Mutating a nanobody against the lactose-specific EIIA component

The nanobody covers a helical surface of its target, the lactose-specific EIIA component of the bacterial phosphotransferase system (PTS). On this surface a phenylalanine and several aliphatic side chains lie among glutamates, basic residues and a pair of histidines. All structures and binding outcomes described here are predictions from a model, not measurements.

Target sequence: MNREEATLLGFEIVAYAGEARSYLLEALKAAEKGDYDKAEALCEEANTSIKEAHKAQTSLLTMEASGDDIEYSVTMMHGQDHLMTTLLLRDLMKHLIELYKRESN

Starting nanobody: EVQLVESGGGLVQPGGSLTLSCAASGSSVADMLAAWYRQAPGKKRELVAGINVGDIIAHMDSVKGRFTISRDNAKNSVYLQMNSLRAEDTAVYYCAAEDFADGGRMYWGQGTLVTVSS

Backbone model:
């Protein structure tokens, strides 16, 4: 994978991971206002975007497993950090929404 | 908050050209990762071209040599010059951007329709 190909993959991962992050952050805003149905719907939208980002990441892992060299791309590295931090936020969503539910009670 | 507004879509004949514009507000495009995506009916959205800080550019193979992404910091805008248009380029085109100063949040425009038809 040359630098241009890695950079293109990076743009894909950033877009999907960033989209998911935006949905998750909007879900927290909805939960803060007590709209838990909207919060759950936004989390489902985020999962769809995460699936697309994961497909792009899997192609990178497959190439590395085949023994091919992957040229360094800062944009691709940025895509990886966005995906990982977005996955962490997703894992925390249930706990964060529960805290909002308890606070309003 | 960053807002992105696309314009420039329309009906064009095969072989024709269009310039899509993406006007940004709320932050400077100079500090953004920006990209154009497209979605044809019944298909998934796909990346067309991207431009990162420092004008690092990538584009999908099917548009190489026909489409050019660019950025104009003075107009706070991103452009997609589309030449030699084909029927398969028919889609809704979306501008998307990530603002590094805003925690890596991704912003999307509403989209602009490009129809390539005889």
């Amino acid at each position: 994978m040359n630098r241009e190909e890695a950079t293109l993959l990076g743009f894909e991962i950033v877009a999907y991971a960033g989209e998911a992050r935006s949905y998750l952050l909007e879900a927290l805003k909805a939960a803060e206002k007590g709209d838990y149905d909207k919060a759950e719907a936004l989390c489902e939208e985020a999962n769809t975007s995460i699936k697309e980002a994961h497909k792009a990441q899997t192609s990178l892992l497959t190439m590395e497993a085949s023994g091919d060299d992957i040229e360094y791309s800062v944009t691709m590295m940025h895509g990886q950090d966005h995906l990982m931090t977005t996955l962490l936020l997703r894992d925390l969503m249930k706990h964060l929404i529960e805290l909002y539910k308890r606070e309003s009670n | 908050e960053v807002q992105l507004v696309e314009s420039g879509g329309g009906l064009v004949q095969p072989g024709g050209s269009l310039t899509l514009s993406c006007a940004a507000s709320g932050s400077s495009v100079a500090d953004m990762l920006a990209a154009w995506y497209r979605q044809a009916p019944g298909k998934k959205r796909e990346l067309v071209a991207g431009i990162n800080v420092g004008d690092i550019i990538a584009h999908m193979d099917s548009v190489k040599g026909r489409f050019t992404i660019s950025r104009d910091n003075a107009k706070n805008s991103v452009y997609l010059q589309m030449n030699s248009l084909r029927a398969e380029d028919t889609a809704v085109y979306y501008c998307a951007a990530e603002d590094f100063a805003d925690g890596g949040r991704m912003y999307w425009g509403q989209g602009t329709l490009v129809t390539v038809s005889s």

Residues are numbered sequentially along each chain, not by an antibody scheme. Each round mutates the reference, the best nanobody so far, and is compared with it. Mutations carry forward only when the variant becomes the new reference.

Round 1 changes asparagine 52 to serine and histidine 59 to tyrosine in CDR2, and computed binding stays about level. Serine still rests on target Phe11 but loses the hydrogen bond to target Thr75, while either residue at 59 only grazes the target. Nanobody Ala58 gains contact with target Thr7, which may offset the lost bond.

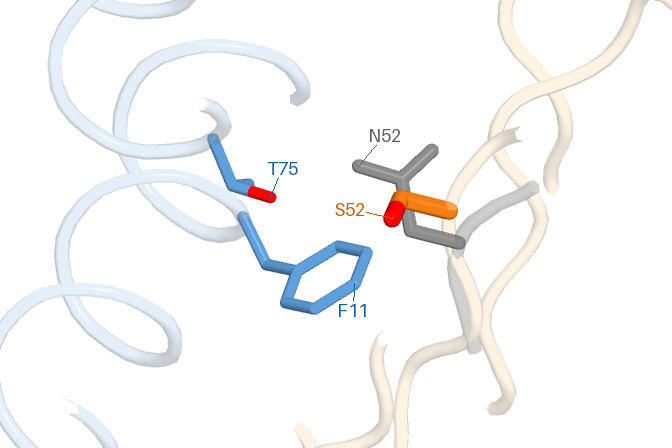
Asparagine 52 (gray) to serine (orange), with target Phe11 and Thr75 (blue). Throughout, dashed lines are the polar contacts of just the one model drawn; the text counts only contacts that most of the models share.

In round 2, alanine 34 to serine in CDR1 with glycine 104 to valine in CDR3 is computed to be neutral. Position 34 stays at the fringe of the interface. Valine packs against target His82, which glycine hardly reached, but nanobody Asn52 loses its packing on target Phe11, possibly an even trade.

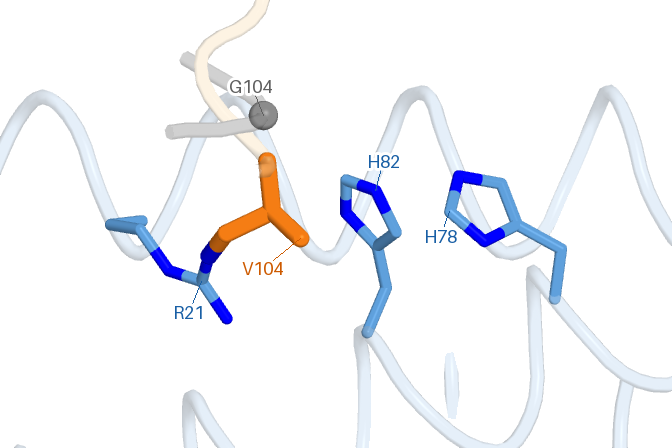
Glycine 104 to valine, with target Arg21, His78 and His82.

Round 3 pairs alanine 58 to leucine with histidine 59 to glutamate in CDR2, leaving computed binding about the same. Position 58 moves from target Leu8 and Phe11 to Phe11 and Glu12, and Glu59 finds no lasting partner. The whole nanobody shifts, gaining some contacts and losing others.

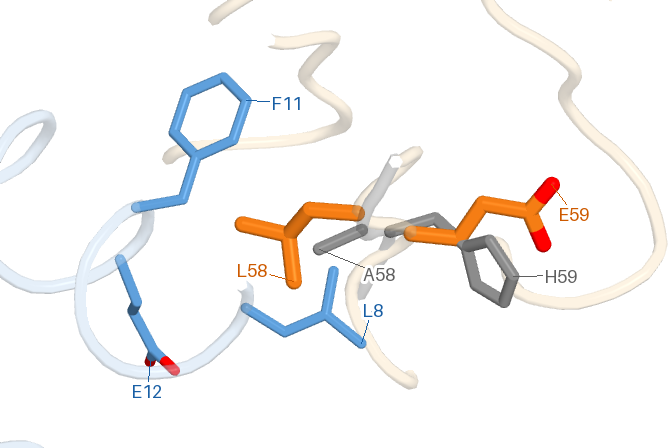
Alanine 58 to leucine and histidine 59 to glutamate, with the old binder laid onto the new pose beside target Leu8, Phe11 and Glu12.

Round 4, methionine 106 to alanine in CDR3, is computed to be neutral. The shorter side chain gives up target Ala15 but keeps Gly18, and the backbone hydrogen bond to target Ser22 survives. New contacts, including a hydrogen bond from nanobody Trp108 to target Glu19, may compensate.

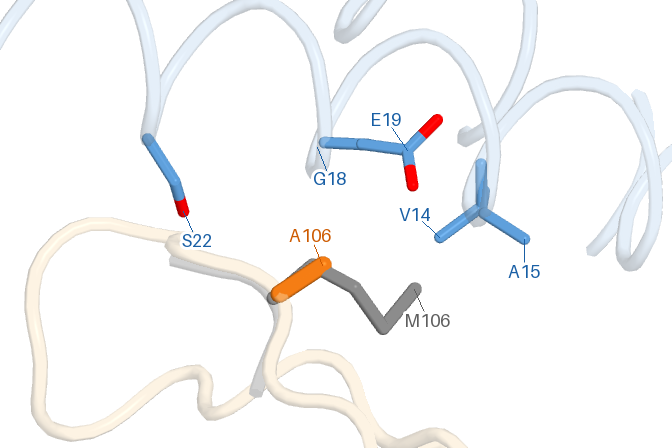
Methionine 106 to alanine, with target Ala15, Gly18, Glu19 and Ser22.

Round 5 changes glycine 50 to alanine and isoleucine 51 to leucine in CDR2, and computed binding goes down. Both original residues only brush target Phe11. The variant cannot be placed reliably on the target, so contacts offer no explanation.

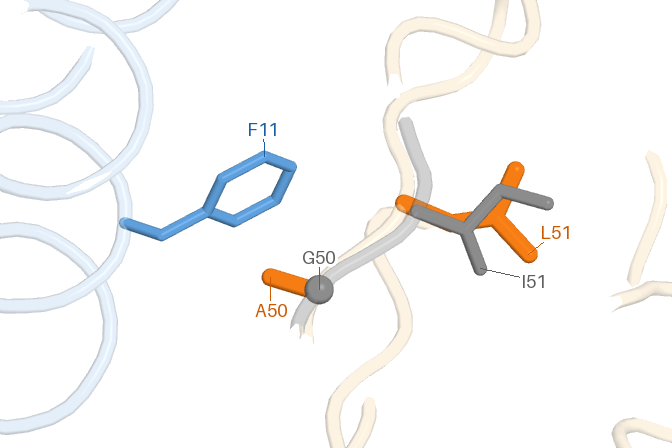
Glycine 50 to alanine and isoleucine 51 to leucine, with target Phe11.

In round 6, leucine 33 to asparagine in CDR1 with phenylalanine 100 to leucine in CDR3 is computed to be favorable, and the variant replaces the start as the reference. Both positions lose packing, 33 on target Phe11 and Val14, and 100 on target His78. Elsewhere, nanobody Ala58 reaches target Thr7, and the His59 backbone bonds to target Glu4. Less bulk may let CDR2 settle closer, though neither mutation can be credited alone.

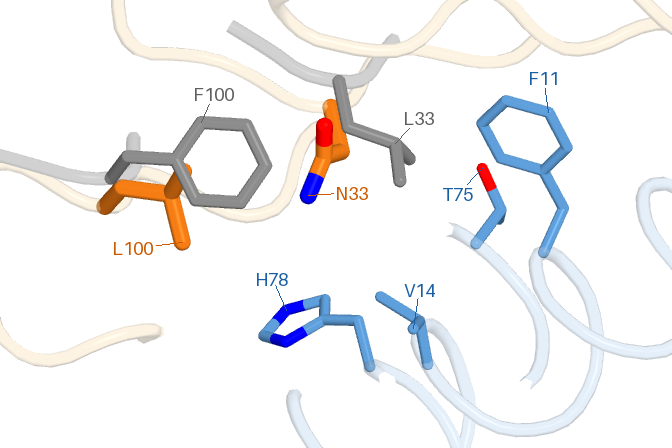
Leucine 33 to asparagine and phenylalanine 100 to leucine, with target Phe11, Val14 and His78.

Round 7 takes asparagine 33 to histidine and methionine 106 to leucine, and computed binding drops. Histidine adds packing and a hydrogen bond with target His78, while leucine keeps methionine's contacts. The contacts do not explain the loss, a reminder that an extra hydrogen bond need not improve a design.

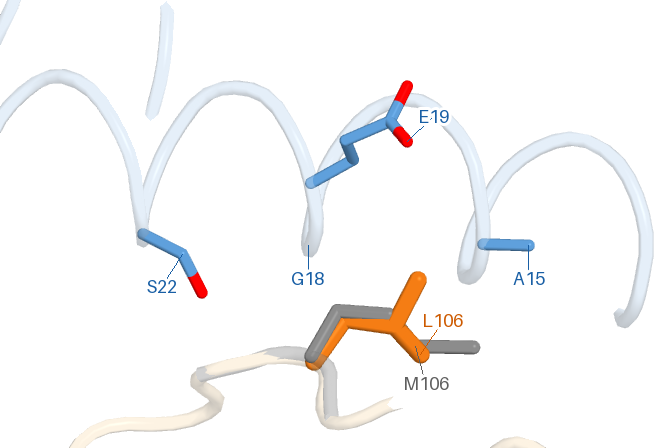
Methionine 106 to leucine, with target Ala15, Gly18, Glu19 and Ser22.

Round 8 tests isoleucine 51 to leucine alone, which is computed to be unfavorable. Either side chain scarcely meets target Phe11. The cause may lie within the nanobody, where isoleucine's branching near the backbone could support the shape of CDR2.

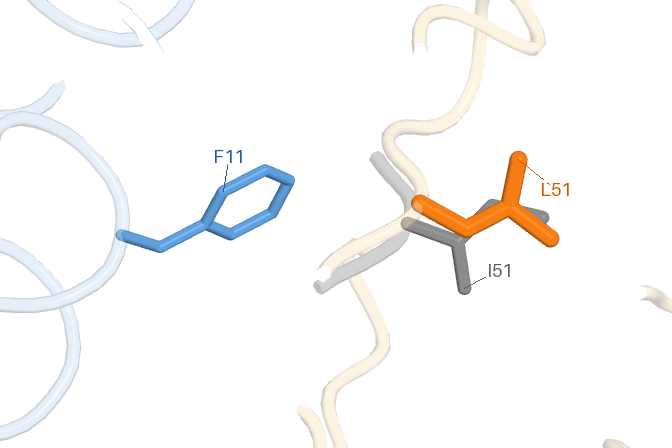
Isoleucine 51 to leucine, with target Phe11.

When round 9 combines isoleucine 51 to leucine with asparagine 52 to aspartate, computed binding goes down. Aspartate preserves the contacts with target Phe11 and Thr75, although nanobody Leu47 loses target Glu12. Leu51 was unfavorable by itself, so aspartate cannot be assigned the blame.

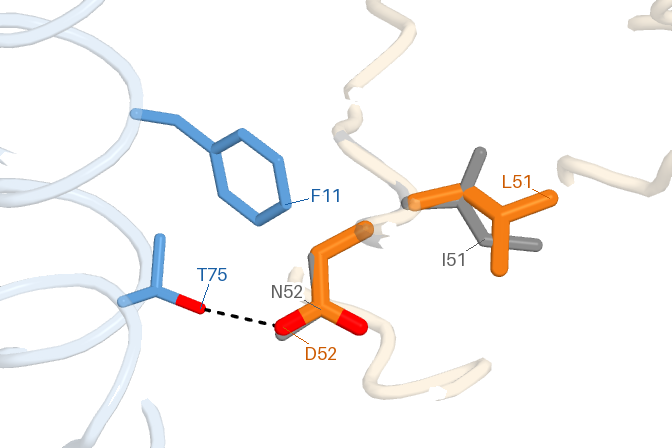
Asparagine 52 to aspartate and isoleucine 51 to leucine, with target Phe11 and Thr75.

Round 10 changes glycine 103 to glutamate in CDR3, and computed binding goes up, making this the reference. A backbone hydrogen bond to target Arg21 gives way to packing on target Leu25. Glutamate's methylene groups can cover a hydrophobic neighbor, and replacing glycine may also steady the loop.

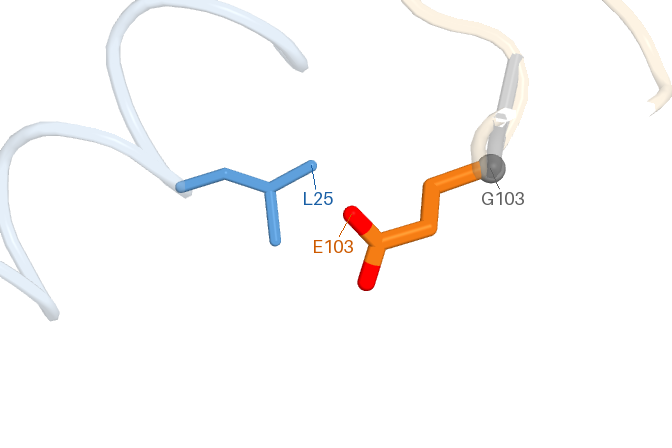
Glycine 103 to glutamate, with target Leu25.

In round 11, arginine 105 to histidine in CDR3 is computed to be unfavorable. Arginine lies against target Leu25 and forms a salt bridge with Glu26, despite the nearby positive charge of Lys29. Histidine keeps Leu25 and bonds to target Ser22 but loses the bridge, which appears to be worth more.

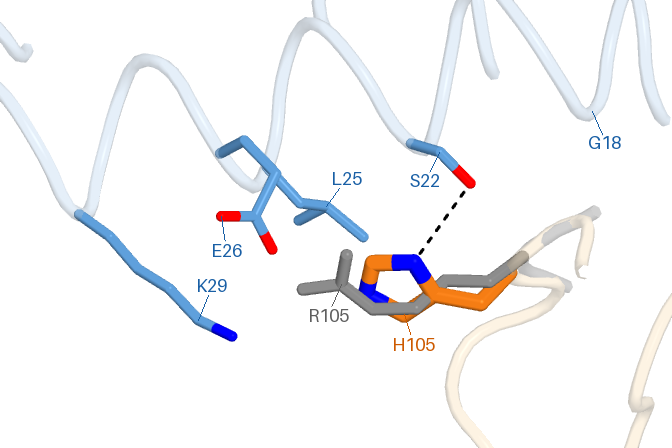
Arginine 105 to histidine, with target Ser22, Leu25, Glu26 and Lys29.

Round 12 joins asparagine 52 to serine with glycine 104 to tyrosine, and computed binding falls. Tyrosine adds packing on target Arg21 and His78 and retains the backbone bond to His82, while serine drops the bond to target Thr75. Ser52 belonged to a neutral pair in round 1, so that lost bond may not be the whole cause.

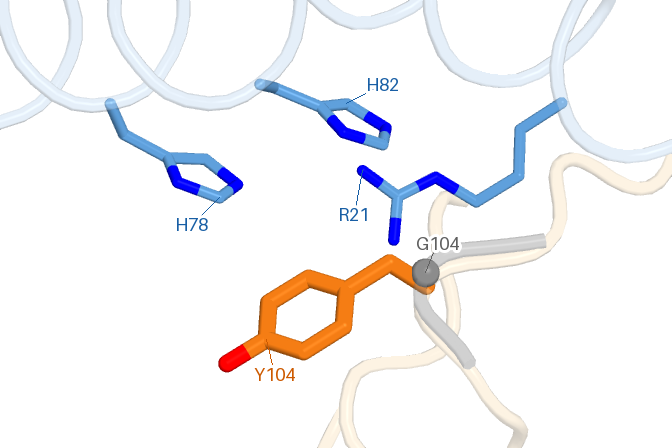
Glycine 104 to tyrosine, with target Arg21, His78 and His82.

Round 13, alanine 34 to valine with alanine 58 to methionine, is computed to be strongly unfavorable. In the reference, Ala58 fits against target Thr7 and Leu8, and Ala34 hardly reaches the target. The larger side chains may crowd the interface or the fold, but the variant yields no dependable binding geometry to check.

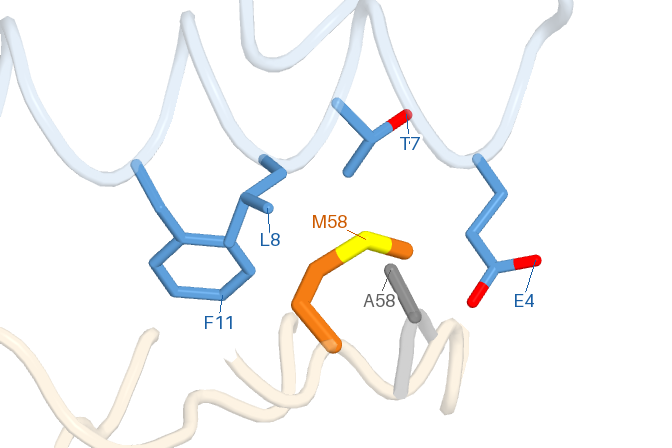
Alanine 58 to methionine, with target Glu4, Thr7, Leu8 and Phe11.

Round 14 changes histidine 59 to glutamine and arginine 105 to tyrosine, and computed binding goes down sharply. Position 59 loses its backbone bond to target Glu4. Tyrosine replaces the salt bridge with hydrogen bonds to target Glu26 and Lys29, and neighboring nanobody residues lose contacts with target Glu19 and Leu25. Loosening both ends of the site may explain the size of the drop.

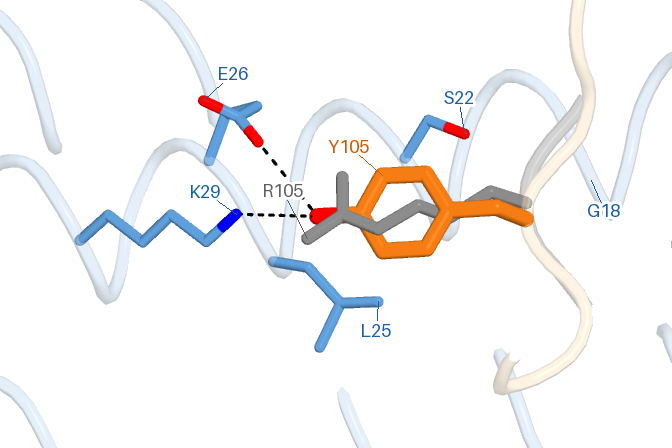
Arginine 105 to tyrosine, with target Ser22, Leu25, Glu26 and Lys29.

In round 15, asparagine 52 to isoleucine with isoleucine 56 to tyrosine, both in CDR2, is computed to be strongly unfavorable. Tyrosine gains packing on target Arg3 and Thr7, but the Ile52 side chain cannot hydrogen bond to target Thr75. CDR3 also loses some packing on target Glu19, Leu25 and His82.

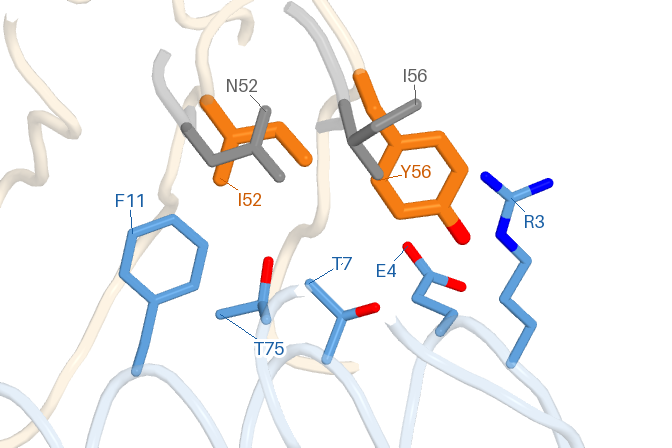
Asparagine 52 to isoleucine and isoleucine 56 to tyrosine, with target Arg3, Thr7, Phe11 and Thr75.

Round 16 tests isoleucine 56 to tyrosine alone, and computed binding goes up, so Tyr56 enters the reference. Isoleucine only skimmed target Thr7 and Phe11, whereas the longer aromatic side chain lies against Arg3 and Thr7. The comparison points to Ile52 as the source of the previous loss and shows how a pair can hide a useful mutation.

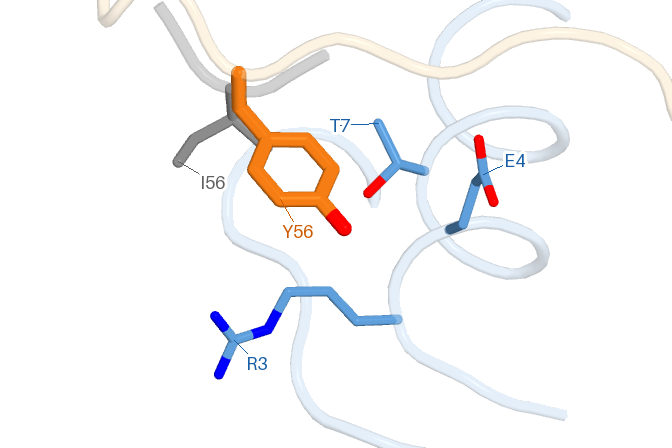
Isoleucine 56 to tyrosine, with target Arg3, Glu4 and Thr7.

Round 17, isoleucine 57 to threonine in CDR2 with methionine 106 to tyrosine, is computed to be favorable, and both carry forward. Position 57 remains in marginal contact with target Glu4. Tyrosine loses a backbone bond to target Gly18 but extends the packing on Ala15, Gly18 and Glu19 to Val14. A broad ring plausibly suits a helix face with such small residues, though its effect is not isolated.

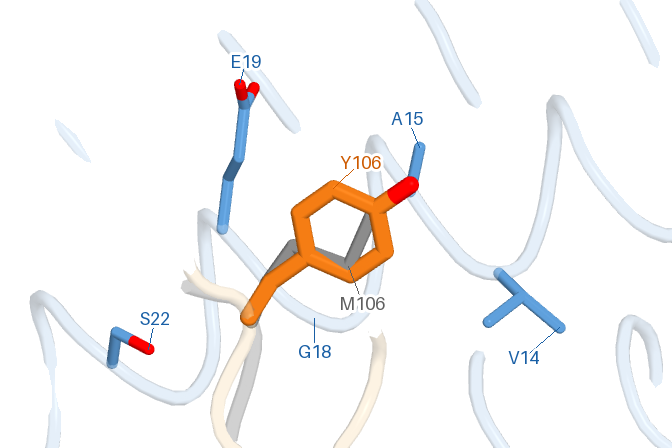
Methionine 106 to tyrosine, with target Val14, Ala15, Gly18 and Glu19.

Round 18 takes alanine 58 to tyrosine and glutamate 98 to tyrosine, and computed binding falls steeply. In the reference, Glu98 of CDR3 hydrogen bonds to target His78 and His82, and Ala58 nestles against target Glu4, Thr7 and Leu8. Rings could disrupt either site, but the variant's placement is too uncertain to tell.

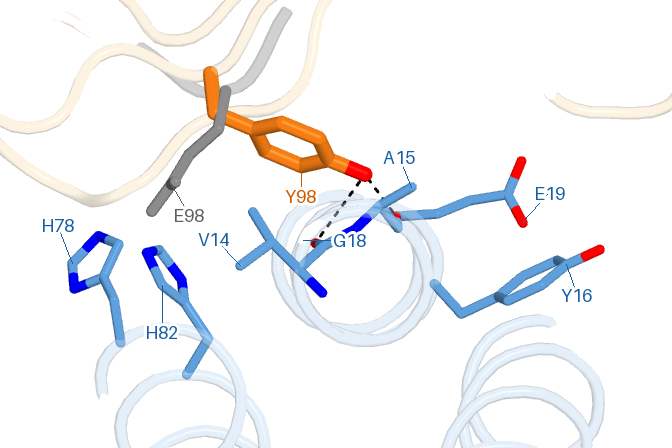
Glutamate 98 to tyrosine, with target Val14, His78 and His82.

In round 19, tyrosine 56 to aspartate with arginine 105 to tyrosine is computed to be unfavorable. Aspartate trades the ring's packing for a salt bridge with target Arg3. Tyr105 reduces the bridge with target Glu26 to a hydrogen bond, and nanobody Glu103 leaves target Leu25. Either mutation could be responsible.

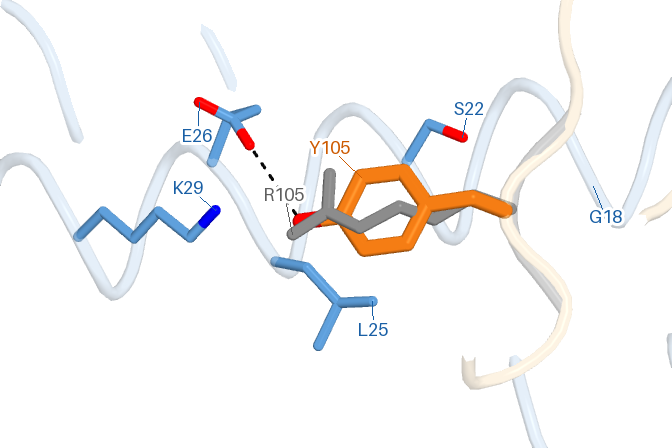
Arginine 105 to tyrosine, with target Ser22, Leu25 and Glu26.

The best design overall is the reference from round 17, with predicted binding far better than that of the start. It carries Asn33, Tyr56, Thr57, Leu100, Glu103 and Tyr106.

Final nanobody: EVQLVESGGGLVQPGGSLTLSCAASGSSVADMNAAWYRQAPGKKRELVAGINVGDYTAHMDSVKGRFTISRDNAKNSVYLQMNSLRAEDTAVYYCAAEDLADEGRYYWGQGTLVTVSS

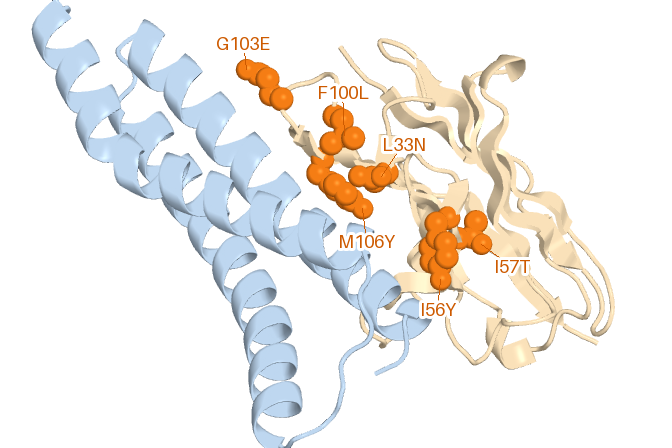
The final complex, with the target in pale blue, the binder in pale orange and side chains that differ from the start as orange spheres.

Against this target, the predictions favor a binder that holds both ends of the helical stretch from target Arg3 to Lys29. In CDR2, that means an aromatic ring at 56 against target Arg3 and Thr7, a backbone bond from 59 to target Glu4, and a polar asparagine at 52 touching target Phe11 and Thr75. Alanine suffices at 58, where no variant with a larger residue improves.

In CDR3, the favored design uses Glu98 to engage target His78 and His82, Glu103 to cover target Leu25, Arg105 to pair with target Glu26, and Tyr106 to lie across the target helix from Val14 to Glu19. Framework Arg45 and Lys64 add salt bridges to target Glu19 and Glu4, and the smaller Asn33 and Leu100 are favored as a pair.

The predictions argue against leucine at 51, isoleucine at 52 and histidine at 105. They also disfavor tyrosine at 105 and added bulk at 34 or 98 together with 58, although that evidence comes only from paired mutations.